Researcher: The target is a stress-response A/B barrel domain-containing protein: MILRKQHEEKATPVLMHIVLFTLKKELDWTSEEVIDAERATHAHPNFIDEIKGWACGRNTTQREIAADFMVMGLFESRDDLNAYLIHPDHQAGVKKWQAIADWKVVDIELNSHSTLNRGLLARLNELTAVC

The starting binder is a nanobody: EVQLVESGGGLVQPGGSLTLSCAASGFTSRPPIMAWYRQAPGKKRELVAGITKRGRTGYMDSVKGRFTISRDNAKNSVYLQMNSLRAEDTAVYYCATEYPRYPAPPGEGAGLWGQGTLVTVSS

Computed backbone of the complex, before any changes:
């Protein structure tokens, strides 16, 4: 038990940070403030060095349980994720989203032996390398 | 019981300085982020400065160079040194952390807030 913590792998796990946004009622993808928030979120990697991978996109399904917008980020450590969270560019985006959405966060740890990545990362690399 | 208690607010003249302190108690582990927010009358709460466990800092543009956030991880305390204060800095200042729950993006929906300390900058 104690030995596991003391003798485990020394590498800091990569973190996958996922946010699902649900727009407040009466707002949709034609609303200027929604588009402005989306644009700010897309731009975060341009200003925030801690972001090592980034994807965001609008929901494409019509289901009662669906969120409206997803953000996914990769970070090399929890401290890097936390630095991103307090970064002024991120906080400017947070202000925009607070006016128009509610959201939920999931953070997961990835590592070299994780079963979560059964081919997913290799497939994403293949798809993005086509360009 | 987890609690954040701010202190150090008050009345100060433009160009003056104040140090705000926030004592965190009841935590079983160090909070990953500690931050100061402020709310001026009629405005939304906004992040002023934040600091991670390892000392990485972030500041809003209007306070950069004038305010310094620091953290004592052993005491679970965070400090905000405010220099060259301006009338626009007048607000209630809140200490906040991301520790208990994360219903909203970090920094705003942190889940735990202090009661606030008033800073008034007036000649």
């Amino acid at each position: 038990m104690i030995l596991r913590k003391q003798h485990e792998e020394k590498a800091t796990p990569v973190l996958m940070h996922i946010v699902l946004f649900t727009l407040k009622k009466e707002l949709d993808w034609t609303s200027e403030e929604v588009i402005d928030a989306e644009r700010a979120t897309h731009a975060h990697p341009n200003f925030i060095d801690e972001i090592k991978g980034w994807a965001c996109g609008r929901n494409t399904t019509q289901r009662e349980i669906a969120a409206d917008f997803m953000v996914m980020g990769l970070f090399e450590s929890r401290d890097d994720l936390n630095a991103y969270l307090i970064h002024p560019d991120h906080q400017a985006g947070v202000k925009k989203w607070q006016a128009i959405a509610d959201w939920k966060v999931v953070d997961i740890e990835l590592n070299s032996h994780s079963t979560l990545n059964r081919g997913l990362l290799a497939r994403l690399n293949e798809l993005t390398a086509v360009c | 019981e987890v609690q954040l208690v701010e202190s150090g607010g008050g009345l100060v003249q433009p160009g003056g300085s104040l140090t705000l302190s926030c004592a965190a108690s009841g935590f079983t582990s160090r909070p990953p982020i500690m931050a100061w927010y402020r709310q001026a009358p009629g405005k939304k709460r906004e992040l002023v400065a934040g600091i991670t466990k390892r000392g990485r800092t972030g500041y809003m543009d209007s306070v950069k160079g004038r305010f310094t956030i620091s953290r004592d991880n052993a005491k679970n305390s965070v400090y905000l040194q405010m220099n060259s204060l301006r009338a626009e800095d007048t607000a209630v200042y809140y200490c906040a952390t991301e520790y208990p729950r994360y219903p909203a993006p970090p920094g705003e929906g942190a889940g735990l807030w202090g009661q606030g300390t008033l800073v008034t900058v007036s000649s």

Which site are we discussing?

Modeller: It is mostly helical, comprising target R78, D79, D80, N82, A83, L85, I86, P88, Q91, V94 and Q98, plus W103 on a strand and E50 in a loop. Numbering is sequential along each chain, with no antibody scheme. All structures and binding outcomes here are computed, not measured.

Researcher: What does I51F/T57I do in the binder's CDR2 loop?

Modeller: It adds hydrophobic bulk. The starting design has no reliable placement on the target, so none of its residues has assignable contacts. Predicted affinity decreases, and the mutant's placement is also uncertain. The start remains the best design so far.

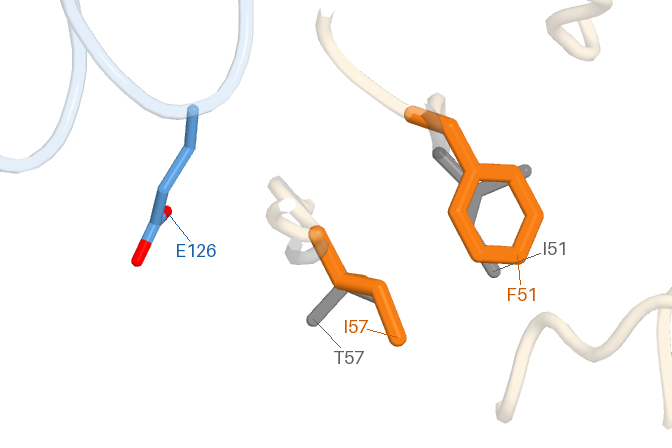
I51F/T57I near target E126, with the old binder overlaid on the new pose, old side chains in gray, new ones in orange and target residues in blue. Each close-up shows one of several predicted models, with close polar atoms joined by dashes; the description keeps to bonds found in a majority of the models.

Researcher: And G50L, which replaces a CDR2 glycine with a branched side chain?

Modeller: Predicted binding is reduced. No dependable contacts emerge to explain why, and G50 stays.

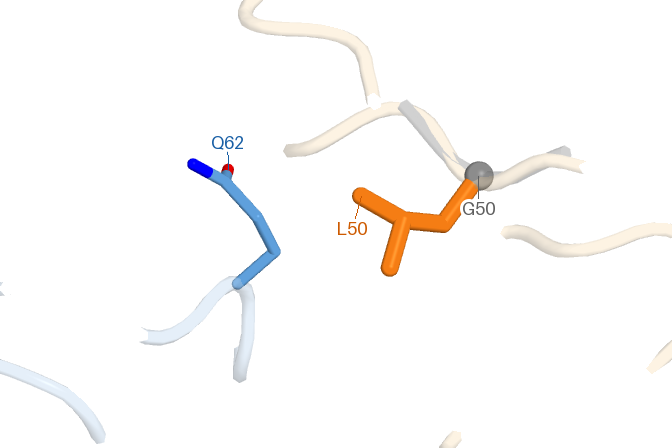
G50L near target Q62, with the old binder overlaid on the new pose.

Researcher: I33R/Y102S puts a charge in CDR1 and removes an aromatic ring from CDR3. What follows?

Modeller: Predicted affinity is lower. The pose remains unsettled, and neither mutation can be blamed individually.

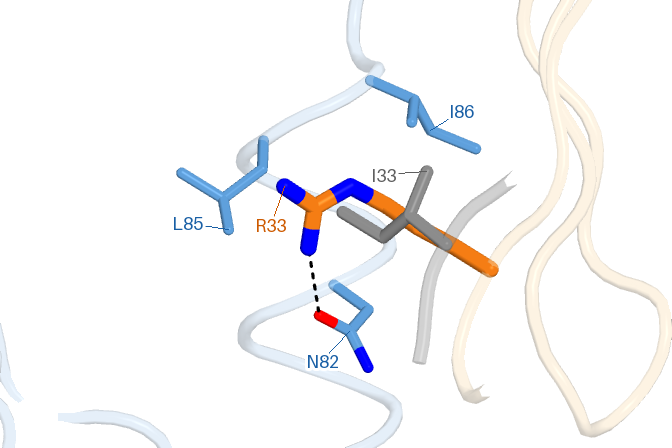
I33R with target N82, L85 and I86.

Researcher: What about I33F/P105K, in the same two loops?

Modeller: Position 33 stays hydrophobic but grows, while a rigid proline becomes a flexible lysine. The pair is computed to be unfavorable, with no trustworthy interface to interpret.

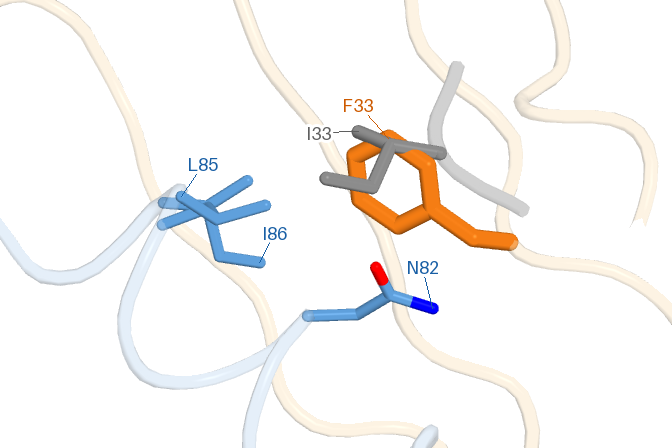
I33F with target N82, L85 and I86.

Researcher: R56K/A104Y keeps a positive charge in CDR2 and adds a ring to CDR3. How does it fare?

Modeller: Predicted binding is essentially unchanged, and the placement is still ambiguous. The pair is not carried forward.

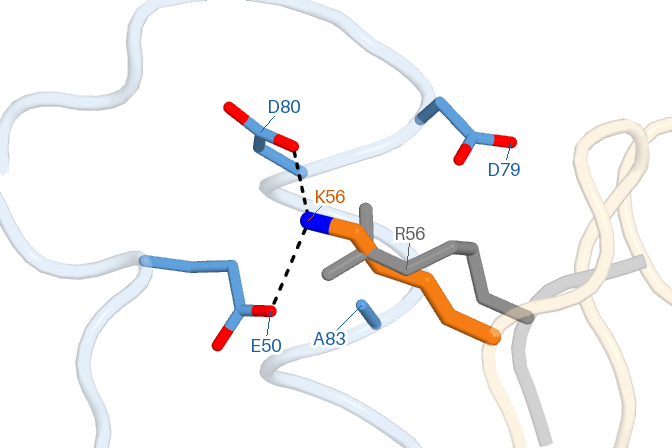
R56K with target E50, D79, D80 and A83.

Researcher: What happens with G58E, adding an acid to CDR2?

Modeller: Predicted affinity decreases. Either the charge or the loss of glycine's flexibility could matter, but there is no firm pose to distinguish them.

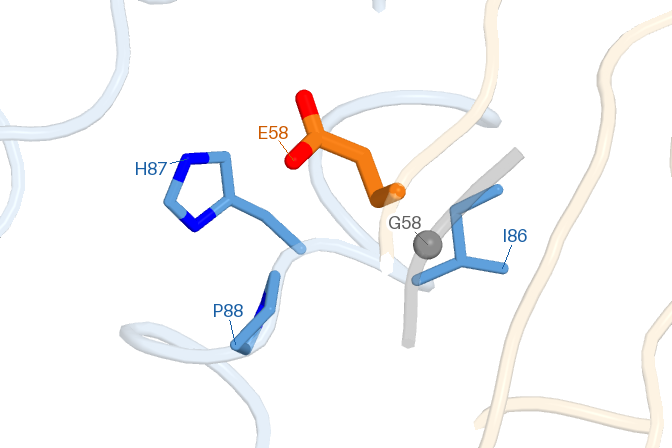
G58E with target I86, H87 and P88.

Researcher: And G50S, with a small polar side chain?

Modeller: Predicted affinity is lower, again without a settled pose. Since serine and leucine both lose to glycine, this position may have little room or need glycine's backbone freedom.

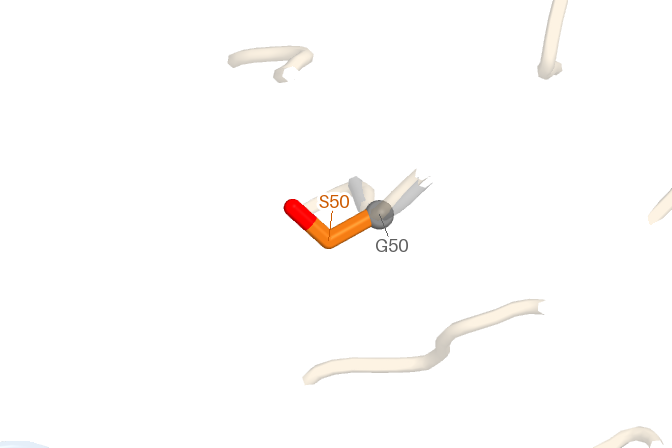
G50S, with the old binder overlaid on the new pose and no target residue near enough to draw.

Researcher: R56M keeps a long side chain but drops the charge. What is the effect?

Modeller: It is computed to be unfavorable. The charge may be useful, although no reliable contacts confirm that here.

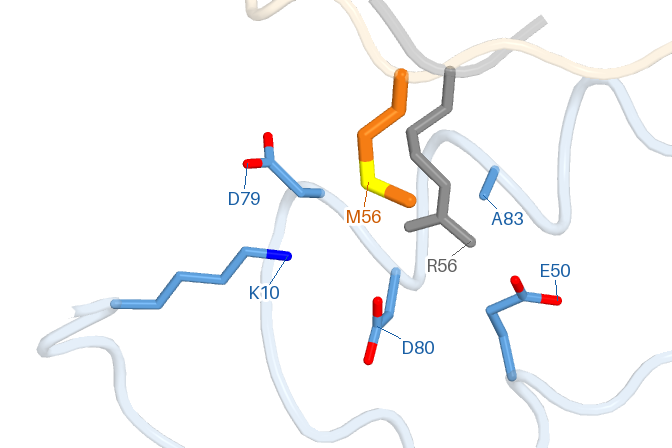
R56M with target K10, E50, D79, D80 and A83.

Researcher: How about the short, polar R56S?

Modeller: Predicted binding is reduced, with the placement unresolved. Serine gives up both reach and charge, and either loss might count.

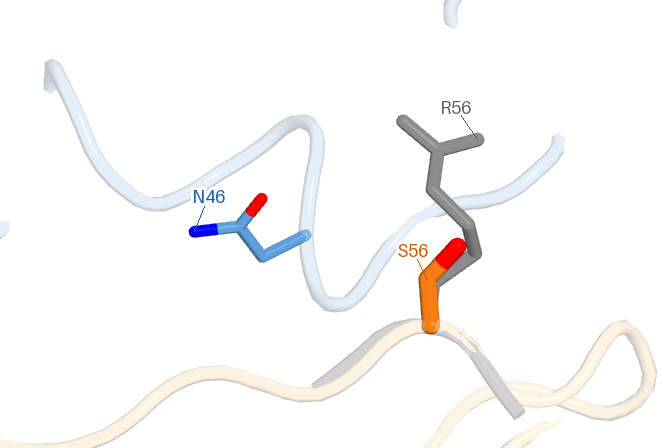
R56S near target N46, with the old binder overlaid on the new pose.

Researcher: I33T/P105W makes CDR1 more polar and CDR3 bulkier. What is the result?

Modeller: Predicted affinity decreases, with no credible pose to explain it. Each mutant replacing I33 has lost ground, but each also alters CDR3, so the isoleucine's role is not isolated.

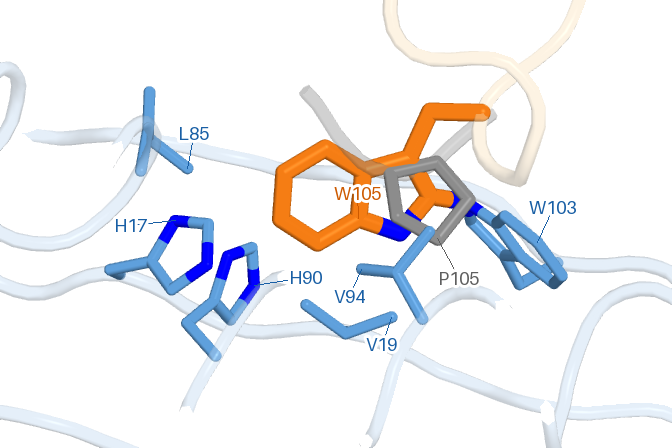
P105W with target H17, V19, L85, H90, V94 and W103.

Researcher: What does an aromatic ring do in R56F?

Modeller: Predicted affinity is lower, and contacts remain uncertain. Methionine, serine and phenylalanine differ widely in shape but are all neutral, which suggests that position 56 benefits from positive charge.

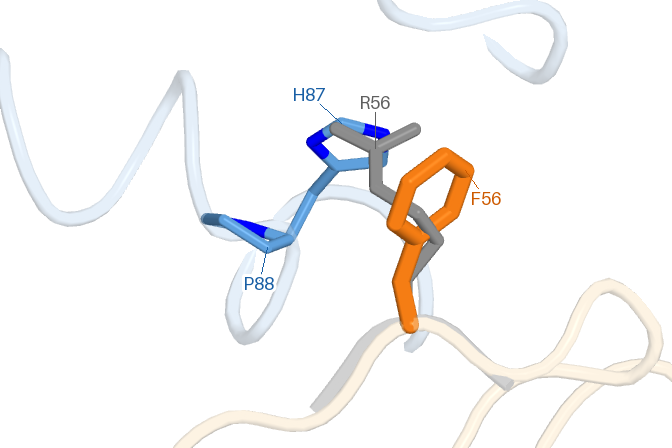
R56F near target H87 and P88, with the old binder overlaid on the new pose.

Researcher: And T57I alone, trading a hydroxyl for more hydrocarbon?

Modeller: Predicted binding is about the same, still without a defined interface, so T57 stays. This points to I51F, alone or in combination, as the likely liability in I51F/T57I.

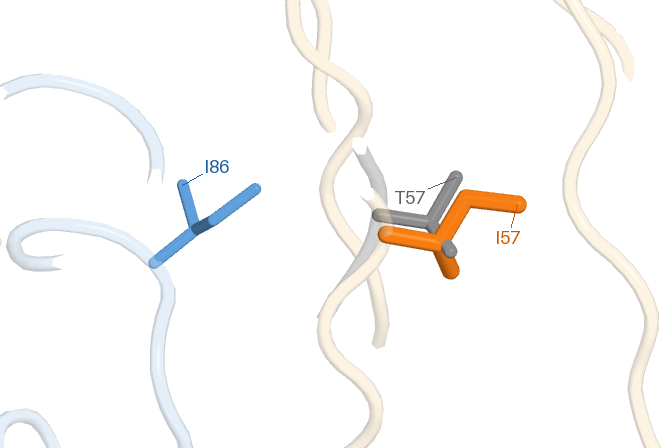
T57I with target I86.

Researcher: E98R reverses a charge in the binder's CDR3. How does that compare?

Modeller: The reversal is computed to be unfavorable. The pose is too uncertain to supply a reason.

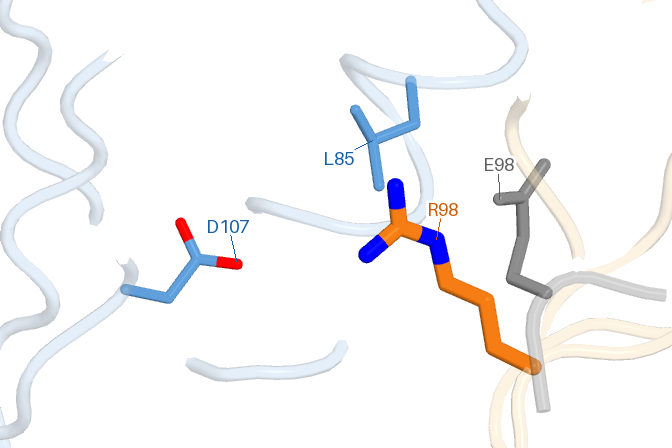
E98R with target L85 and D107.

Researcher: What about an acid in CDR2 through T57D?

Modeller: Predicted affinity decreases, leaving the start as the best design so far. No contacts can be assigned, but as isoleucine is tolerated, the negative charge is a likelier cause than the missing hydroxyl.

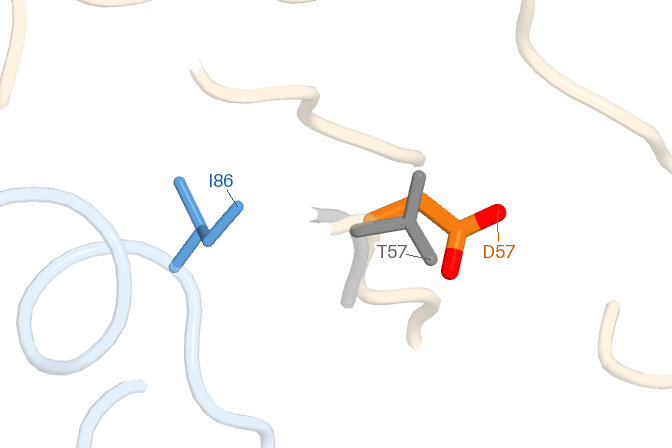
T57D with target I86.

Researcher: And an acid in CDR1 through P32D?

Modeller: The proline has no assignable partner in the starting design. With aspartate, predicted affinity increases greatly, and this mutant becomes the best design so far. The binder now takes a defined pose, with its D32 resting against target R78. An acid suits that positive neighbor, although no salt bridge is assigned. Removing proline may also let CDR1 adopt a better-fitting shape.

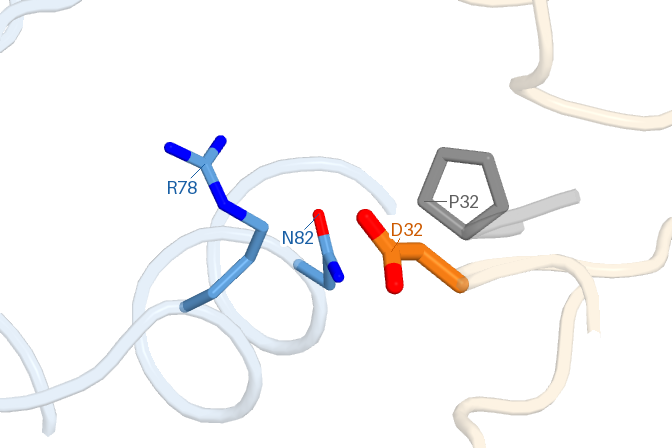
P32D with target R78 and N82.

Researcher: With P32D in place, what does R54F do in CDR2?

Modeller: Binder R54 lies against target D79 and makes a backbone hydrogen bond to it. Predicted binding is roughly unchanged by the mutation, so R54 stays. The pose shifts: F54 still touches D79 but lacks the hydrogen bond, while binder Y99 gains one to target Q91. The gain may offset the loss.

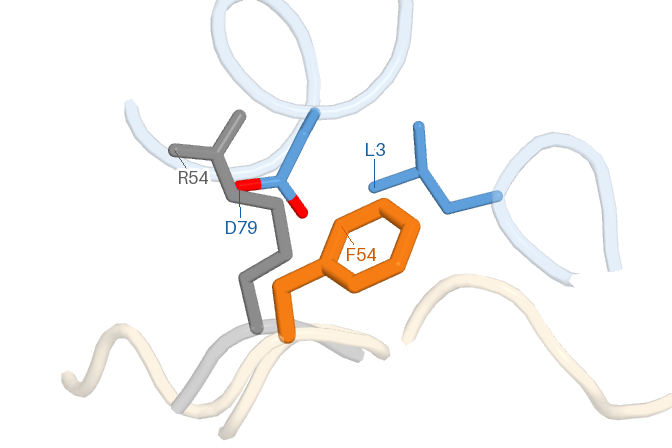
R54F with target L3 and D79.

Researcher: How about G109L in CDR3?

Modeller: The glycine has no consistent contact with the target. Predicted affinity is higher with leucine, so G109L joins P32D in the best design so far. L109 nestles against target L85 and I86, and covering that hydrophobic patch is the likely benefit.

Other contacts rearrange too. Binder D32 moves from target R78 to N82, and binder K53 gains a backbone hydrogen bond to target D79. Binder E46 loses a salt bridge with target K95, and binder L47 leaves target I86.

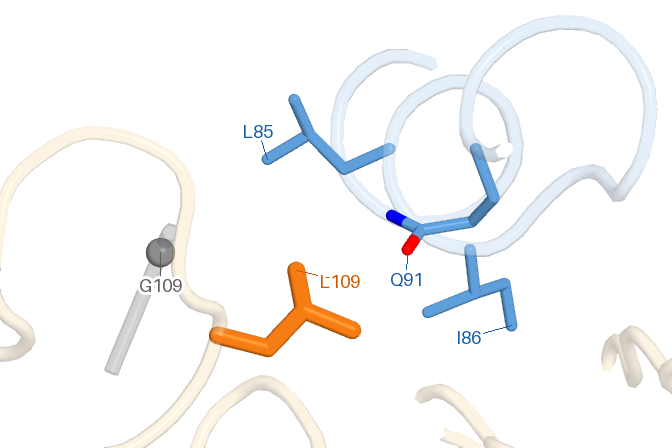
G109L with target L85, I86 and Q91.

Researcher: What does R30T/R56K do on that background?

Modeller: Binder R30, in CDR1, has no persistent target partner. Binder R56 forms salt bridges with target E50, D79 and D80 and lies against D80 and A83. Predicted binding is improved, and both mutations are kept.

T30 likewise makes no lasting contact. K56 retains the bridges to E50 and D80 and the contact with A83 but loses the bridge to D79, while binder D32 leaves target N82. These contacts do not explain the gain, and neither mutation is tested alone. Lysine does preserve the charge that suits this acidic patch.

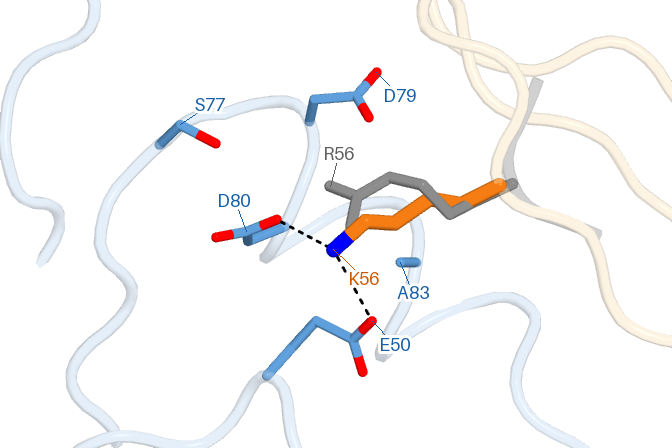
R56K with target E50, S77, D79, D80 and A83.

Researcher: Which design is best overall?

Modeller: R30T/P32D/R56K/G109L has far higher predicted affinity than the start and a confidently modelled interface. Its sequence is: EVQLVESGGGLVQPGGSLTLSCAASGFTSTPDIMAWYRQAPGKKRELVAGITKRGKTGYMDSVKGRFTISRDNAKNSVYLQMNSLRAEDTAVYYCATEYPRYPAPPGELAGLWGQGTLVTVSS

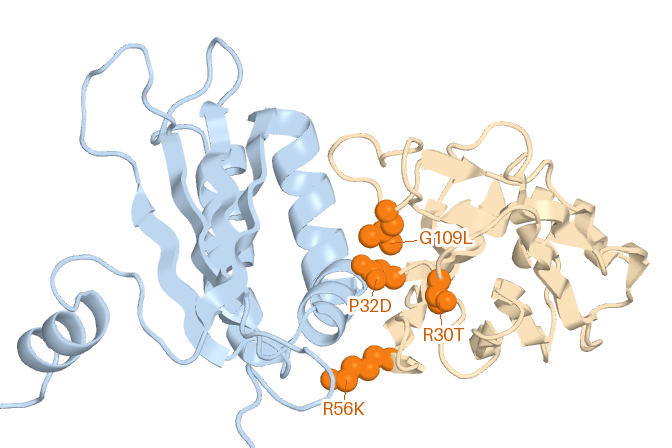
The whole final complex, with the target pale blue, the binder pale orange and side chains that differ from the start as orange spheres.

Researcher: What does this target want from a binder?

Modeller: The predictions favor hydrophobic side chains over target L85 and I86, supplied by binder I33 and L109, with I33 also touching target N82. They favor a positive side chain at binder position 56, facing target E50 and D80. Target D79 anchors CDR2 through a hydrogen bond with the small, polar T52 and backbone hydrogen bonds with K53 and R54. Binder framework residue L47 adds contact with target Q91.

At binder position 32, aspartate is strongly preferred to proline, perhaps for loop shape, since its target contacts do not persist. The predictions argue against neutral replacements at binder position 56, leucine or serine at 50, acids at 57 or 58, and arginine at 98, though those comparisons all come from designs without a reliable pose.